Mutating a nanobody against a Streptococcus suis regulatory protein

Target, the regulatory protein or possibly one domain of it: MNHLIVREHNSLFKIMFQDIFYISTDQENPRILNIITSDHVYRKYGSLKDIEIEAFLTFTRCHRKFLVNLEKVLSIDKQNRKLIFKNKNIRSIECSRRNFKKVEQIWDSI

Starting nanobody, numbered sequentially along the chain: QVQLVESGGGLVQAGGSLTLSCVASGRTSSITREGWFRQAPGKEREFVAAIIAVIGETNYADSVKGRFTISRDDAKNTVYLQMNSLKPEETAVYYCAARASILVRNPRIAVIYWGQGTQVTVSS

Co-folded model of the target and the binder:
Amino acid sequence: MNHLIVREHNSLFKIMFQDIFYISTDQENPRILNIITSDHVYRKYGSLKDIEIEAFLTFTRCHRKFLVNLEKVLSIDKQNRKLIFKNKNIRSIECSRRNFKKVEQIWDSI
Amino acid sequence: QVQLVESGGGLVQAGGSLTLSCVASGRTSSITREGWFRQAPGKEREFVAAIIAVIGETNYADSVKGRFTISRDDAKNTVYLQMNSLKPEETAVYYCAARASILVRNPRIAVIYWGQGTQVTVSS
Repeated sequence: MNHLIVREHNSLFKIMFQDIFYISTDQENPRILNIITSDHVYRKYGSLKDIEIEAFLTFTRCHRKFLVNLEKVLSIDKQNRKLIFKNKNIRSIECSRRNFKKVEQIWDSI
Repeated sequence: QVQLVESGGGLVQAGGSLTLSCVASGRTSSITREGWFRQAPGKEREFVAAIIAVIGETNYADSVKGRFTISRDDAKNTVYLQMNSLKPEETAVYYCAARASILVRNPRIAVIYWGQGTQVTVSS
């Protein structure tokens, strides 16, 4: 499996993992996942835990609300525990204190 | 380029145990994650277990948690899957996979390599 299928209105989209910067739970509806790409934010029902398990080769849990593709990260702000992406239009995300050390170690090894 | 070779599959009775091995060769220093997947006839390939090389963190499908253990021997470039208390429904071809970070052009990209698979058959 190297993609997600997302339905928006009457269309199906195949979103390749390599095009995803991060996946977040929605603040208003925790059953909805926001899938952030360079040109669109897709939304689907789902569980962050399920994607974390099934796509463990691609994404890293960096926060209870975030799975990140560390190949997309340009820099890490150590003071604020923020991941800054290679695309300036993609909002930086925070790592939890618990996950930050592992995120740094993985990112450094890339 | 990375090559992966699985071994250790075979026929085992329900409740039995097997250890699968996956030996990596080639540009093995580029490997960042390794895992096991399986595919039963007529079904899609499903995740079983994985390990992140640099930190040793593991993750398991809920169906195998507590019975299967993934481990890595860095000196041998080998990843193992210890399978205990095997069930007939776990009959499948088991595949090793590795995610590698490689420089194809700027920037670096991730590639997933797959082994050819090893058959595990669990008889009742």

All structures and effects described here are computed predictions, not measurements.

Round 1. Is complex formation with the target favoured or disfavoured by E57Y? Prediction: Strongly disfavoured. The binder's Glu57, in CDR2, lies against target Phe56 and forms a salt bridge with Lys102. With tyrosine there, no reliable binding arrangement emerges. A bulky, neutral ring probably suits this charged spot poorly. The starting design remains the parent sequence.

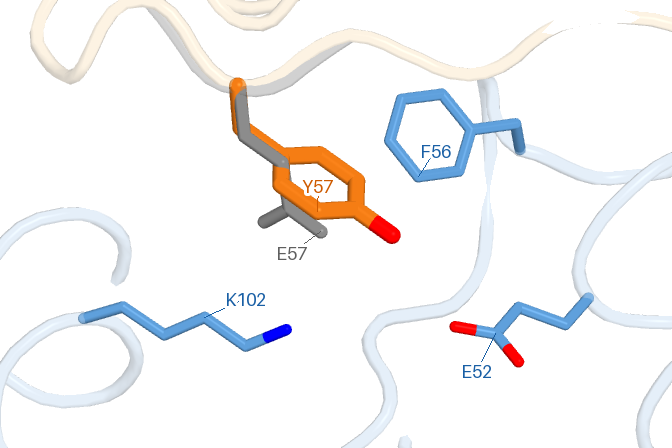
E57Y laid onto the earlier pose near target Glu52, Phe56 and Lys102, with the old side chain gray, the new one orange and target residues blue. Only one of the repeated predictions is pictured each time, with dashes for its possible hydrogen bonds; only those that persist from model to model count as bonds in the text.

Round 2. What does R99Q do to affinity for the target? Prediction: Lowers it sharply. Arg99, in the binder's CDR3, hydrogen-bonds to target Thr58 and the Leu57 backbone, and also rests against Thr58. Glutamine keeps only the backbone bond, and binder Phe47 loses touch with target Glu54. Arginine's reach and charge seem to matter here, and it stays.

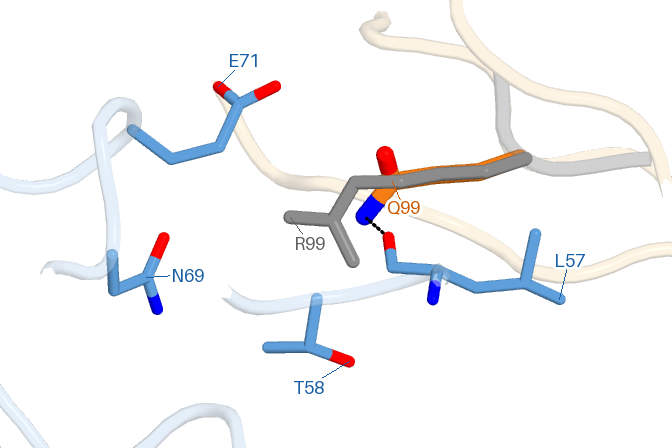
R99Q with target Leu57, Thr58, Asn69 and Glu71.

Round 3. What does T58Y do to the strength of the complex? Prediction: Weakens it. The binder's own Thr58, in CDR2, only grazes target Phe56, and tyrosine makes no lasting contact. Binder Arg99 trades its hydrogen bond with the target's Thr58 side chain for bonds to that residue's backbone and to Asn69. Binder Glu57 loses its salt bridge to target Lys102, so the harm may be indirect. The mutation is dropped.

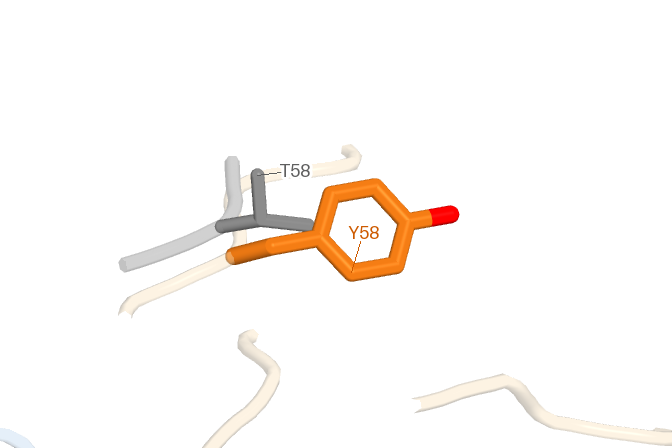
T58Y, with no target residue near enough to draw.

Round 4. Would S101D with R108S be a step backward for this binder? Prediction: Yes, binding worsens greatly. In the binder's CDR3, Ser101 hydrogen-bonds to target Glu71, which Arg108 brushes. The variant has no dependable placement on the target. Adding a negative charge and removing a positive one beside a glutamate is plausibly unfavourable, though the two effects cannot be separated. Neither mutation is kept.

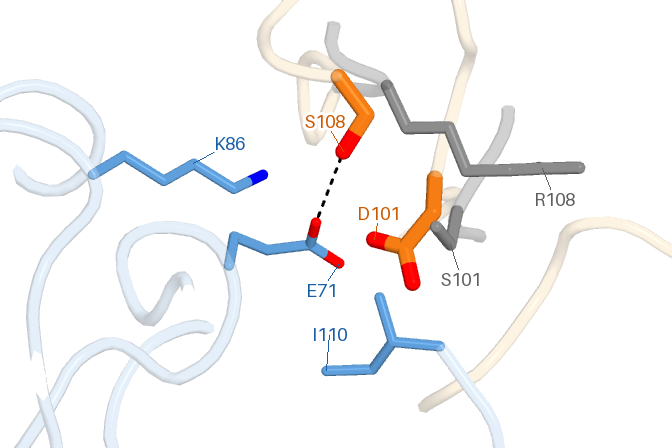
S101D and R108S with target Glu71, Lys86 and Ile110.

Round 5. How does R33H with I52K alter the way the binder recognises the target? Prediction: Recognition becomes much worse. Binder Arg33, in CDR1, hydrogen-bonds to target Thr60 and the backbones of Phe56 and Phe59, while leaning on Leu57. Binder Ile52, in CDR2, sits against target Phe56 and Ile106. The variant cannot be placed with confidence. Histidine may be too short, or lysine too polar for those hydrophobic neighbours. Both are discarded.

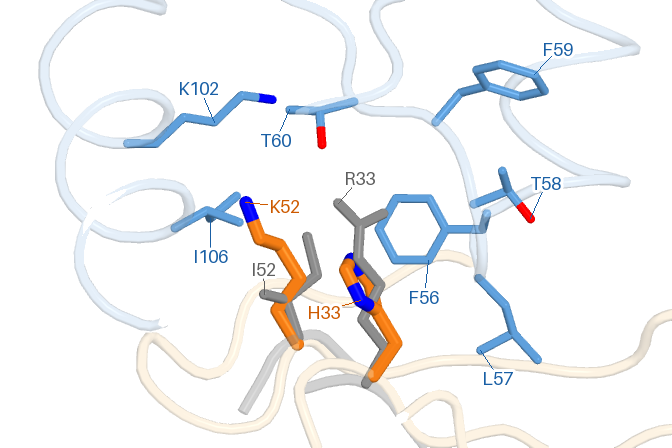
R33H and I52K laid onto the earlier pose, near target Phe56 through Thr60, Lys102 and Ile106.

Round 6. Do V54K and E57D together favour or disfavour complex formation? Prediction: They strongly disfavour it. In the binder's CDR2, Val54 nestles against target Ile106 and Ser109, and Glu57 pairs with Lys102. No trustworthy pose results. Lysine brings charge to a partly hydrophobic helix face and aspartate shortens the acid's reach, so either could be responsible. The parent sequence is unchanged.

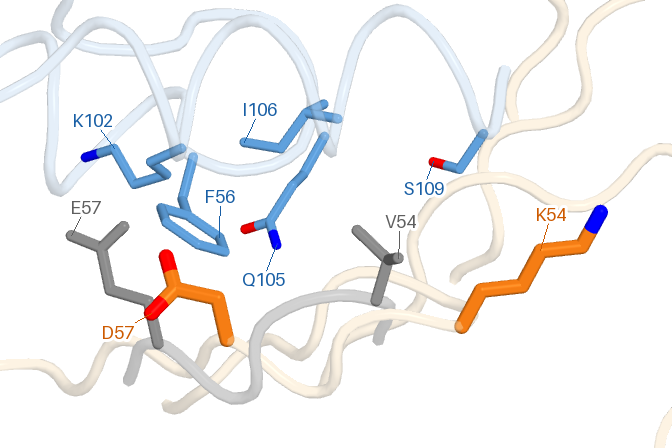
E57D and V54K with target Phe56, Lys102, Gln105, Ile106 and Ser109.

Round 7. What happens to affinity with L103R and V111K? Prediction: It rises. Neither Leu103 nor Val111, both in the binder's CDR3, holds a steady contact with the target. Arg103 just reaches target Ile110, Lys111 still makes no lasting contact, and binder Arg108 gains a hydrogen bond to the Ile110 backbone. Extra positive charge may suit the region around the target's last residue, but neither mutation can be credited alone. Both enter the parent sequence.

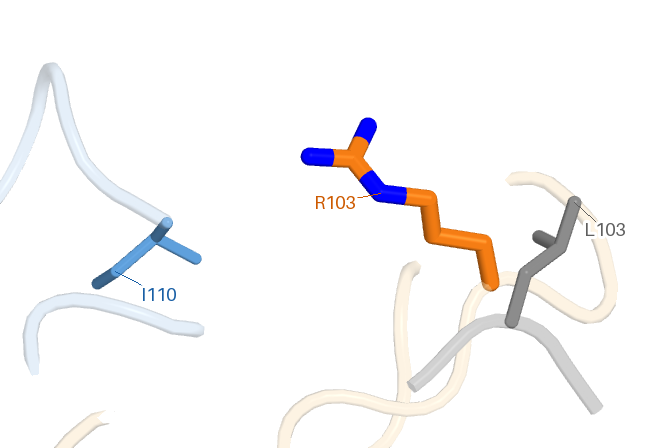
L103R with target Ile110.

Round 8. What does S101R do to the strength of the complex? Prediction: Strengthens it. Binder Ser101 hydrogen-bonds to target Glu71, whereas arginine bonds to the Ser109 backbone and lies along Ile110. Binder Thr32 also settles against Ile110, while binder Arg108 gives up its bond to that residue's backbone. The longer side chain apparently gets a better hold on the end of the target chain. S101R is carried forward.

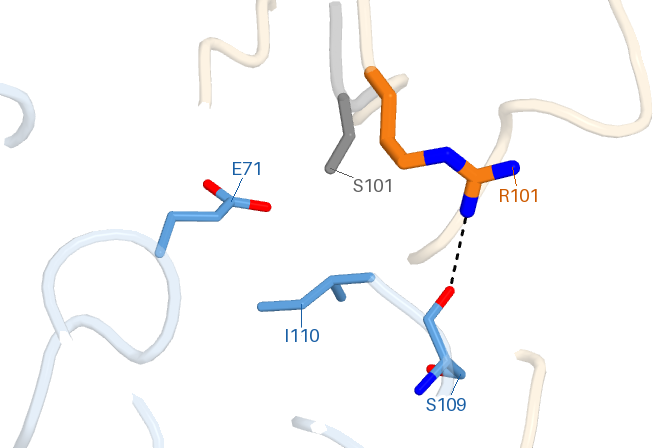
S101R with target Glu71, Ser109 and Ile110.

Round 9. Would R108N set this binder back? Prediction: Yes, binding worsens. Binder Arg108 lightly touches target Glu71, Val73, Trp107 and Ile110, while asparagine keeps no steady contact. Even a loose fit seems useful here, perhaps because a long, positive side chain complements Glu71. Arg108 stays.

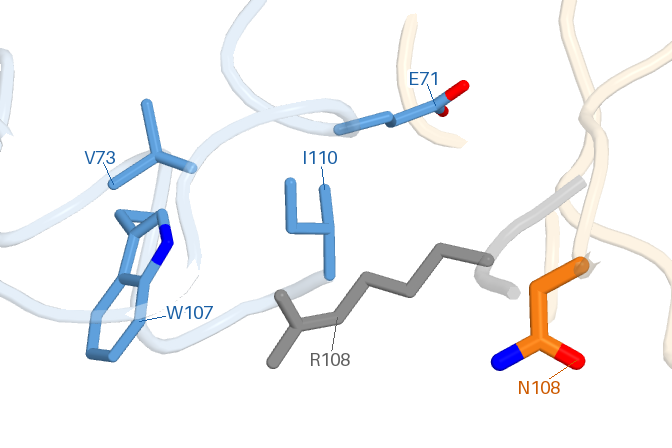
R108N with target Glu71, Val73, Trp107 and Ile110.

Round 10. How does G35E change recognition of the target? Prediction: Recognition deteriorates badly. Gly35, in the binder's CDR1, skims target Leu57, and with glutamate no convincing complex forms. Glycine probably leaves room for the leucine, where a larger, charged residue would crowd it. The mutation is dropped.

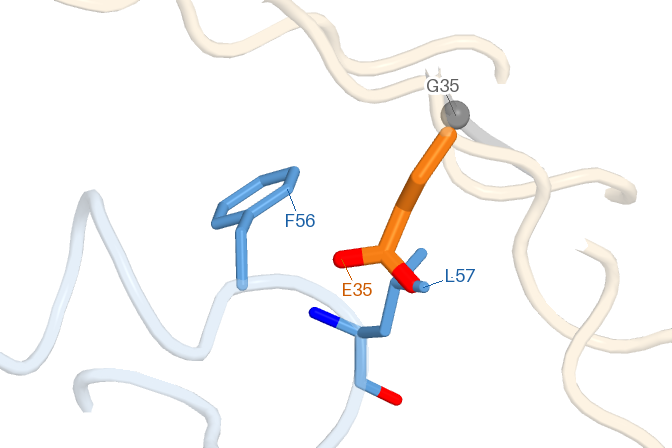
G35E laid onto the earlier pose, near target Phe56 and Leu57.

Round 11. Is complex formation favoured or disfavoured by E34M with I55V? Prediction: Favoured. At binder position 34, in CDR1, methionine grazes target Leu57 just as glutamate does. At position 55, in CDR2, valine meets target Lys102, Gln105 and Ile106 just as isoleucine does. These contacts do not explain the gain or show which mutation supplies it. Both join the parent sequence.

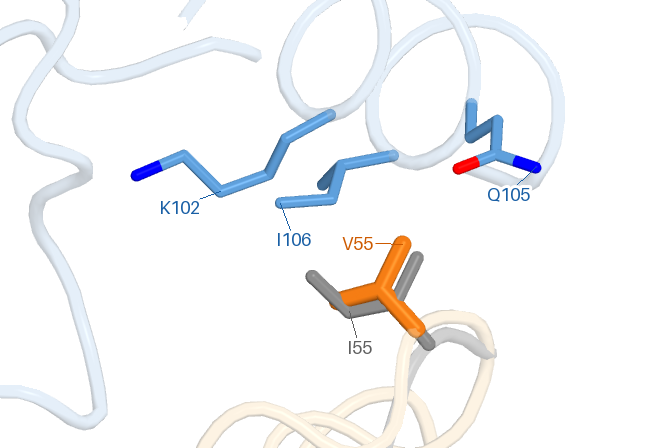
I55V with target Lys102, Gln105 and Ile106.

Round 12. What does R108Y do to affinity? Prediction: Lowers it. In the present parent sequence, Arg108 fits against target Glu71, Trp107 and Ile110 and hydrogen-bonds to the Val73 backbone. Tyrosine retains Glu71 and Ile110 but loses the others, while binder Glu57 gains packing against target Lys102. Bulk alone seems a poor substitute for arginine's charged, hydrogen-bonding tip, so arginine remains.

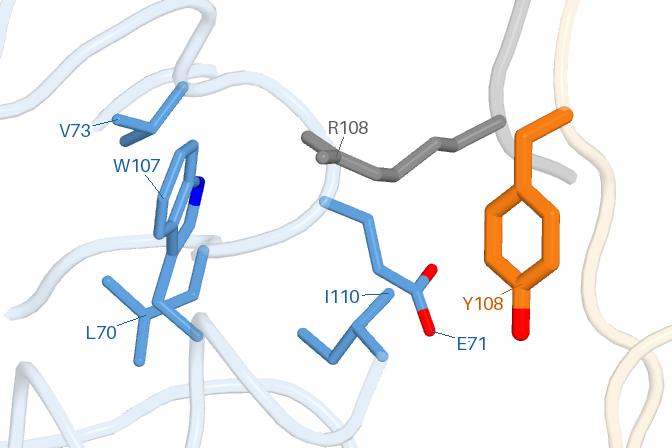
R108Y with target Leu70, Glu71, Val73, Trp107 and Ile110.

Round 13. What do R33L and V54I do to the strength of the complex? Prediction: Weaken it greatly. The variant finds no reliable pose. A leucine side chain cannot make binder Arg33's hydrogen bonds to target Phe56, Phe59 and Thr60, which is a plausible cause. However, isoleucine also adds bulk where binder Val54 meets target Ile106 and Ser109. Neither is retained.

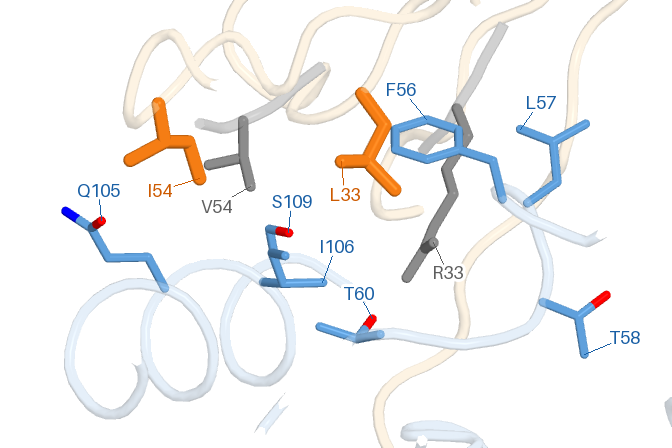
R33L and V54I with target Phe56, Leu57, Thr58, Thr60, Gln105, Ile106 and Ser109.

Round 14. Would R33L with R99M be a step backward? Prediction: Yes, binding becomes far weaker. Binder Arg99 now forms a salt bridge with target Glu71 as well as bonding to and resting on Thr58, while binder Arg33 grips the same target loop. With both replaced, the binder's placement is uncertain. Hydrophobic side chains presumably cannot satisfy these polar partners, though each mutation's share is unknown. Both arginines stay.

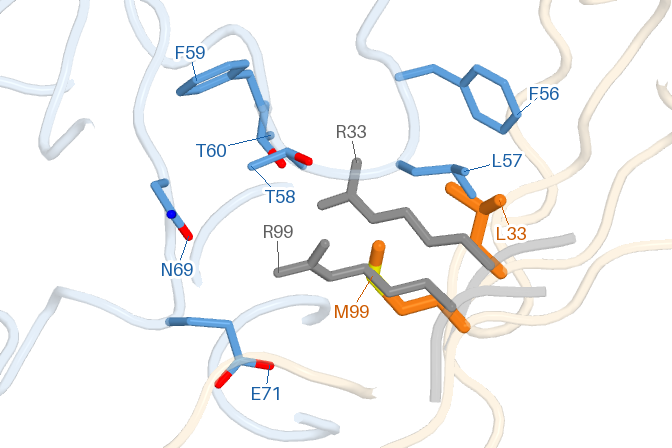
R33L and R99M with target Phe56 through Thr60, Asn69 and Glu71.

Round 15. How does R99S alter the way the binder recognises the target? Prediction: Recognition worsens. Serine touches target Leu57 and bonds to its backbone, but gives up arginine's hold on Thr58 and Glu71. Binder Arg101 also loses its bond to target Ser109, and binder Arg108 its packing on target Glu71 and Ile110. As with glutamine, a bond to Leu57 seems insufficient. The mutation is dropped.

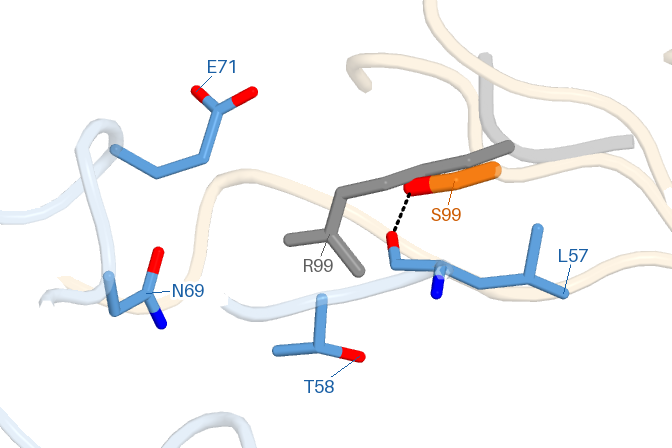
R99S with target Leu57, Thr58, Asn69 and Glu71.

Round 16. Do R33K and R108S together favour or disfavour complex formation? Prediction: They strongly disfavour it. Binder Lys33 keeps arginine's contacts with the target loop, while Ser108 has only a hydrogen bond to target Glu71. Binder Arg99 gains a bond to the target's Leu57 backbone, but binder Phe47, Glu57 and Asn59 lose their packing on target Glu54, Phe56 and Ile53, respectively. Position 108 is a natural suspect, yet lysine is not cleared. Neither is kept.

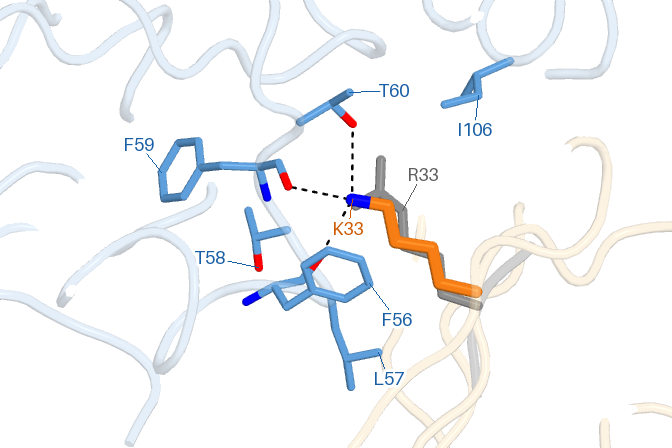
R33K with target Phe56 through Thr60 and Ile106.

Round 17. What happens to affinity with E57D and R108H? Prediction: It falls steeply. Binder Asp57 preserves the salt bridge to target Lys102 and avoids glutamate's close approach to the like-charged target Glu52, but no longer rests on Phe56. Of binder Arg108's partners, histidine keeps only target Ile110. Both shorter side chains give up packing, and either may contribute. The parent sequence stands.

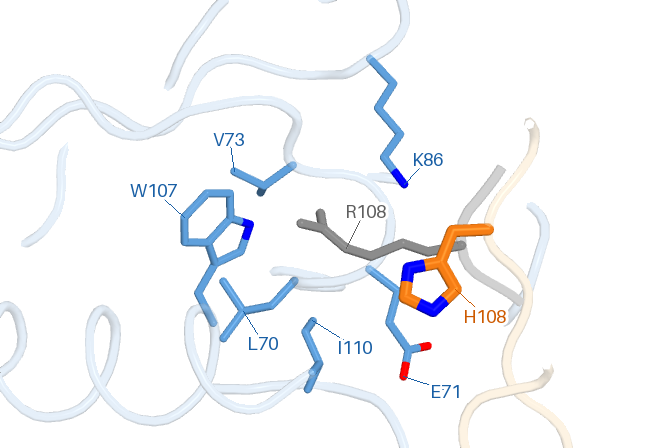
R108H with target Leu70, Glu71, Val73, Lys86, Trp107 and Ile110.

Round 18. What does R108I do to the strength of the complex? Prediction: Weakens it. Isoleucine merely brushes target Lys86 and Ile110, giving up arginine's packing and its bond to Val73. Binder Thr32 slips off target Ile110, although binder Glu57 gains packing on target Lys102. A short, branched hydrophobe appears unable to span this site and is not adopted.

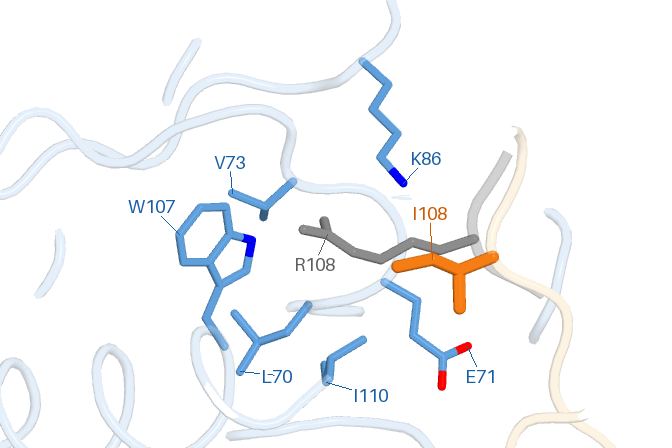
R108I with target Leu70, Glu71, Val73, Lys86, Trp107 and Ile110.

Round 19. Would N106G with R108L set this binder back? Prediction: Yes, binding worsens. Binder position 106, in CDR3, has no steady contact before or after, and Leu108 keeps none of arginine's. Binder Thr32 leaves target Ile110, and binder Arg101 loses its bond to target Ser109. New contacts from binder Glu57, Asp62 and Arg99 to target Lys102, Lys49 and Leu57, respectively, do not compensate. This fits the other replacements of Arg108, though glycine may contribute. Both mutations are dropped.

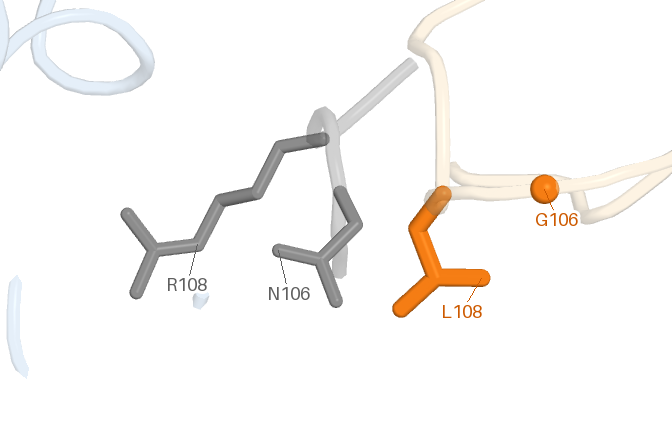
R108L and N106G, with the old binder laid onto the new pose and no target residue near enough to draw.

The best design is the parent sequence from round 11, carrying E34M, I55V, S101R, L103R and V111K. It is predicted to bind far better than the starting nanobody, with a confidently modelled interface.

Final sequence: QVQLVESGGGLVQAGGSLTLSCVASGRTSSITRMGWFRQAPGKEREFVAAIIAVVGETNYADSVKGRFTISRDDAKNTVYLQMNSLKPEETAVYYCAARARIRVRNPRIAKIYWGQGTQVTVSS

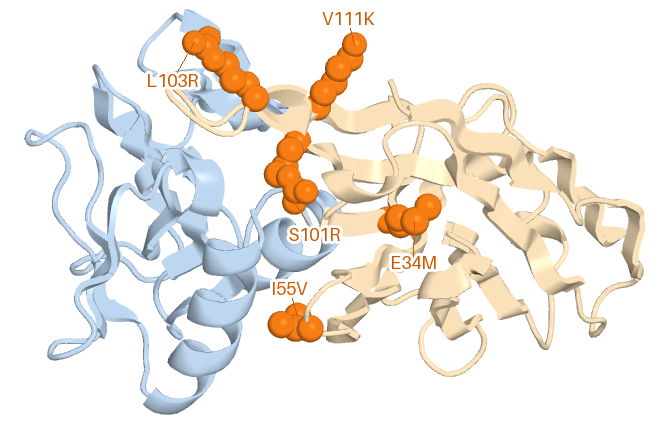
The whole final complex, with the target pale blue, the binder pale orange and side chains that differ from the start as orange spheres.

What does this target want from a binder? The predictions favour hydrophobic cover for its Phe56 and Leu57, supplied by binder Phe37, Phe47, Ala50, Ile52 and Ile112, with glycine at binder position 35 apparently leaving room. Compact hydrophobic residues at binder positions 52, 54 and 55 meet the target helix around Ile106. Binder Glu57 both touches target Phe56 and pairs with Lys102.

The predictions also favour long, positive hydrogen-bond donors. Binder Arg33 holds the target loop from Phe56 to Thr60, although it is never mutated alone. Binder Arg99 engages target Thr58 and Glu71, binder Arg101 reaches target Ser109 and Ile110, and binder Arg108 spans target Glu71, Val73, Trp107 and Ile110.

They argue against shorter or neutral replacements at binder positions 99 and 108, tyrosine at 57 or 58, and glutamate at 35. On the weaker evidence of paired mutations, they also discourage replacing binder Arg33, putting lysine at 52 or 54, or putting aspartate at 57 or 101.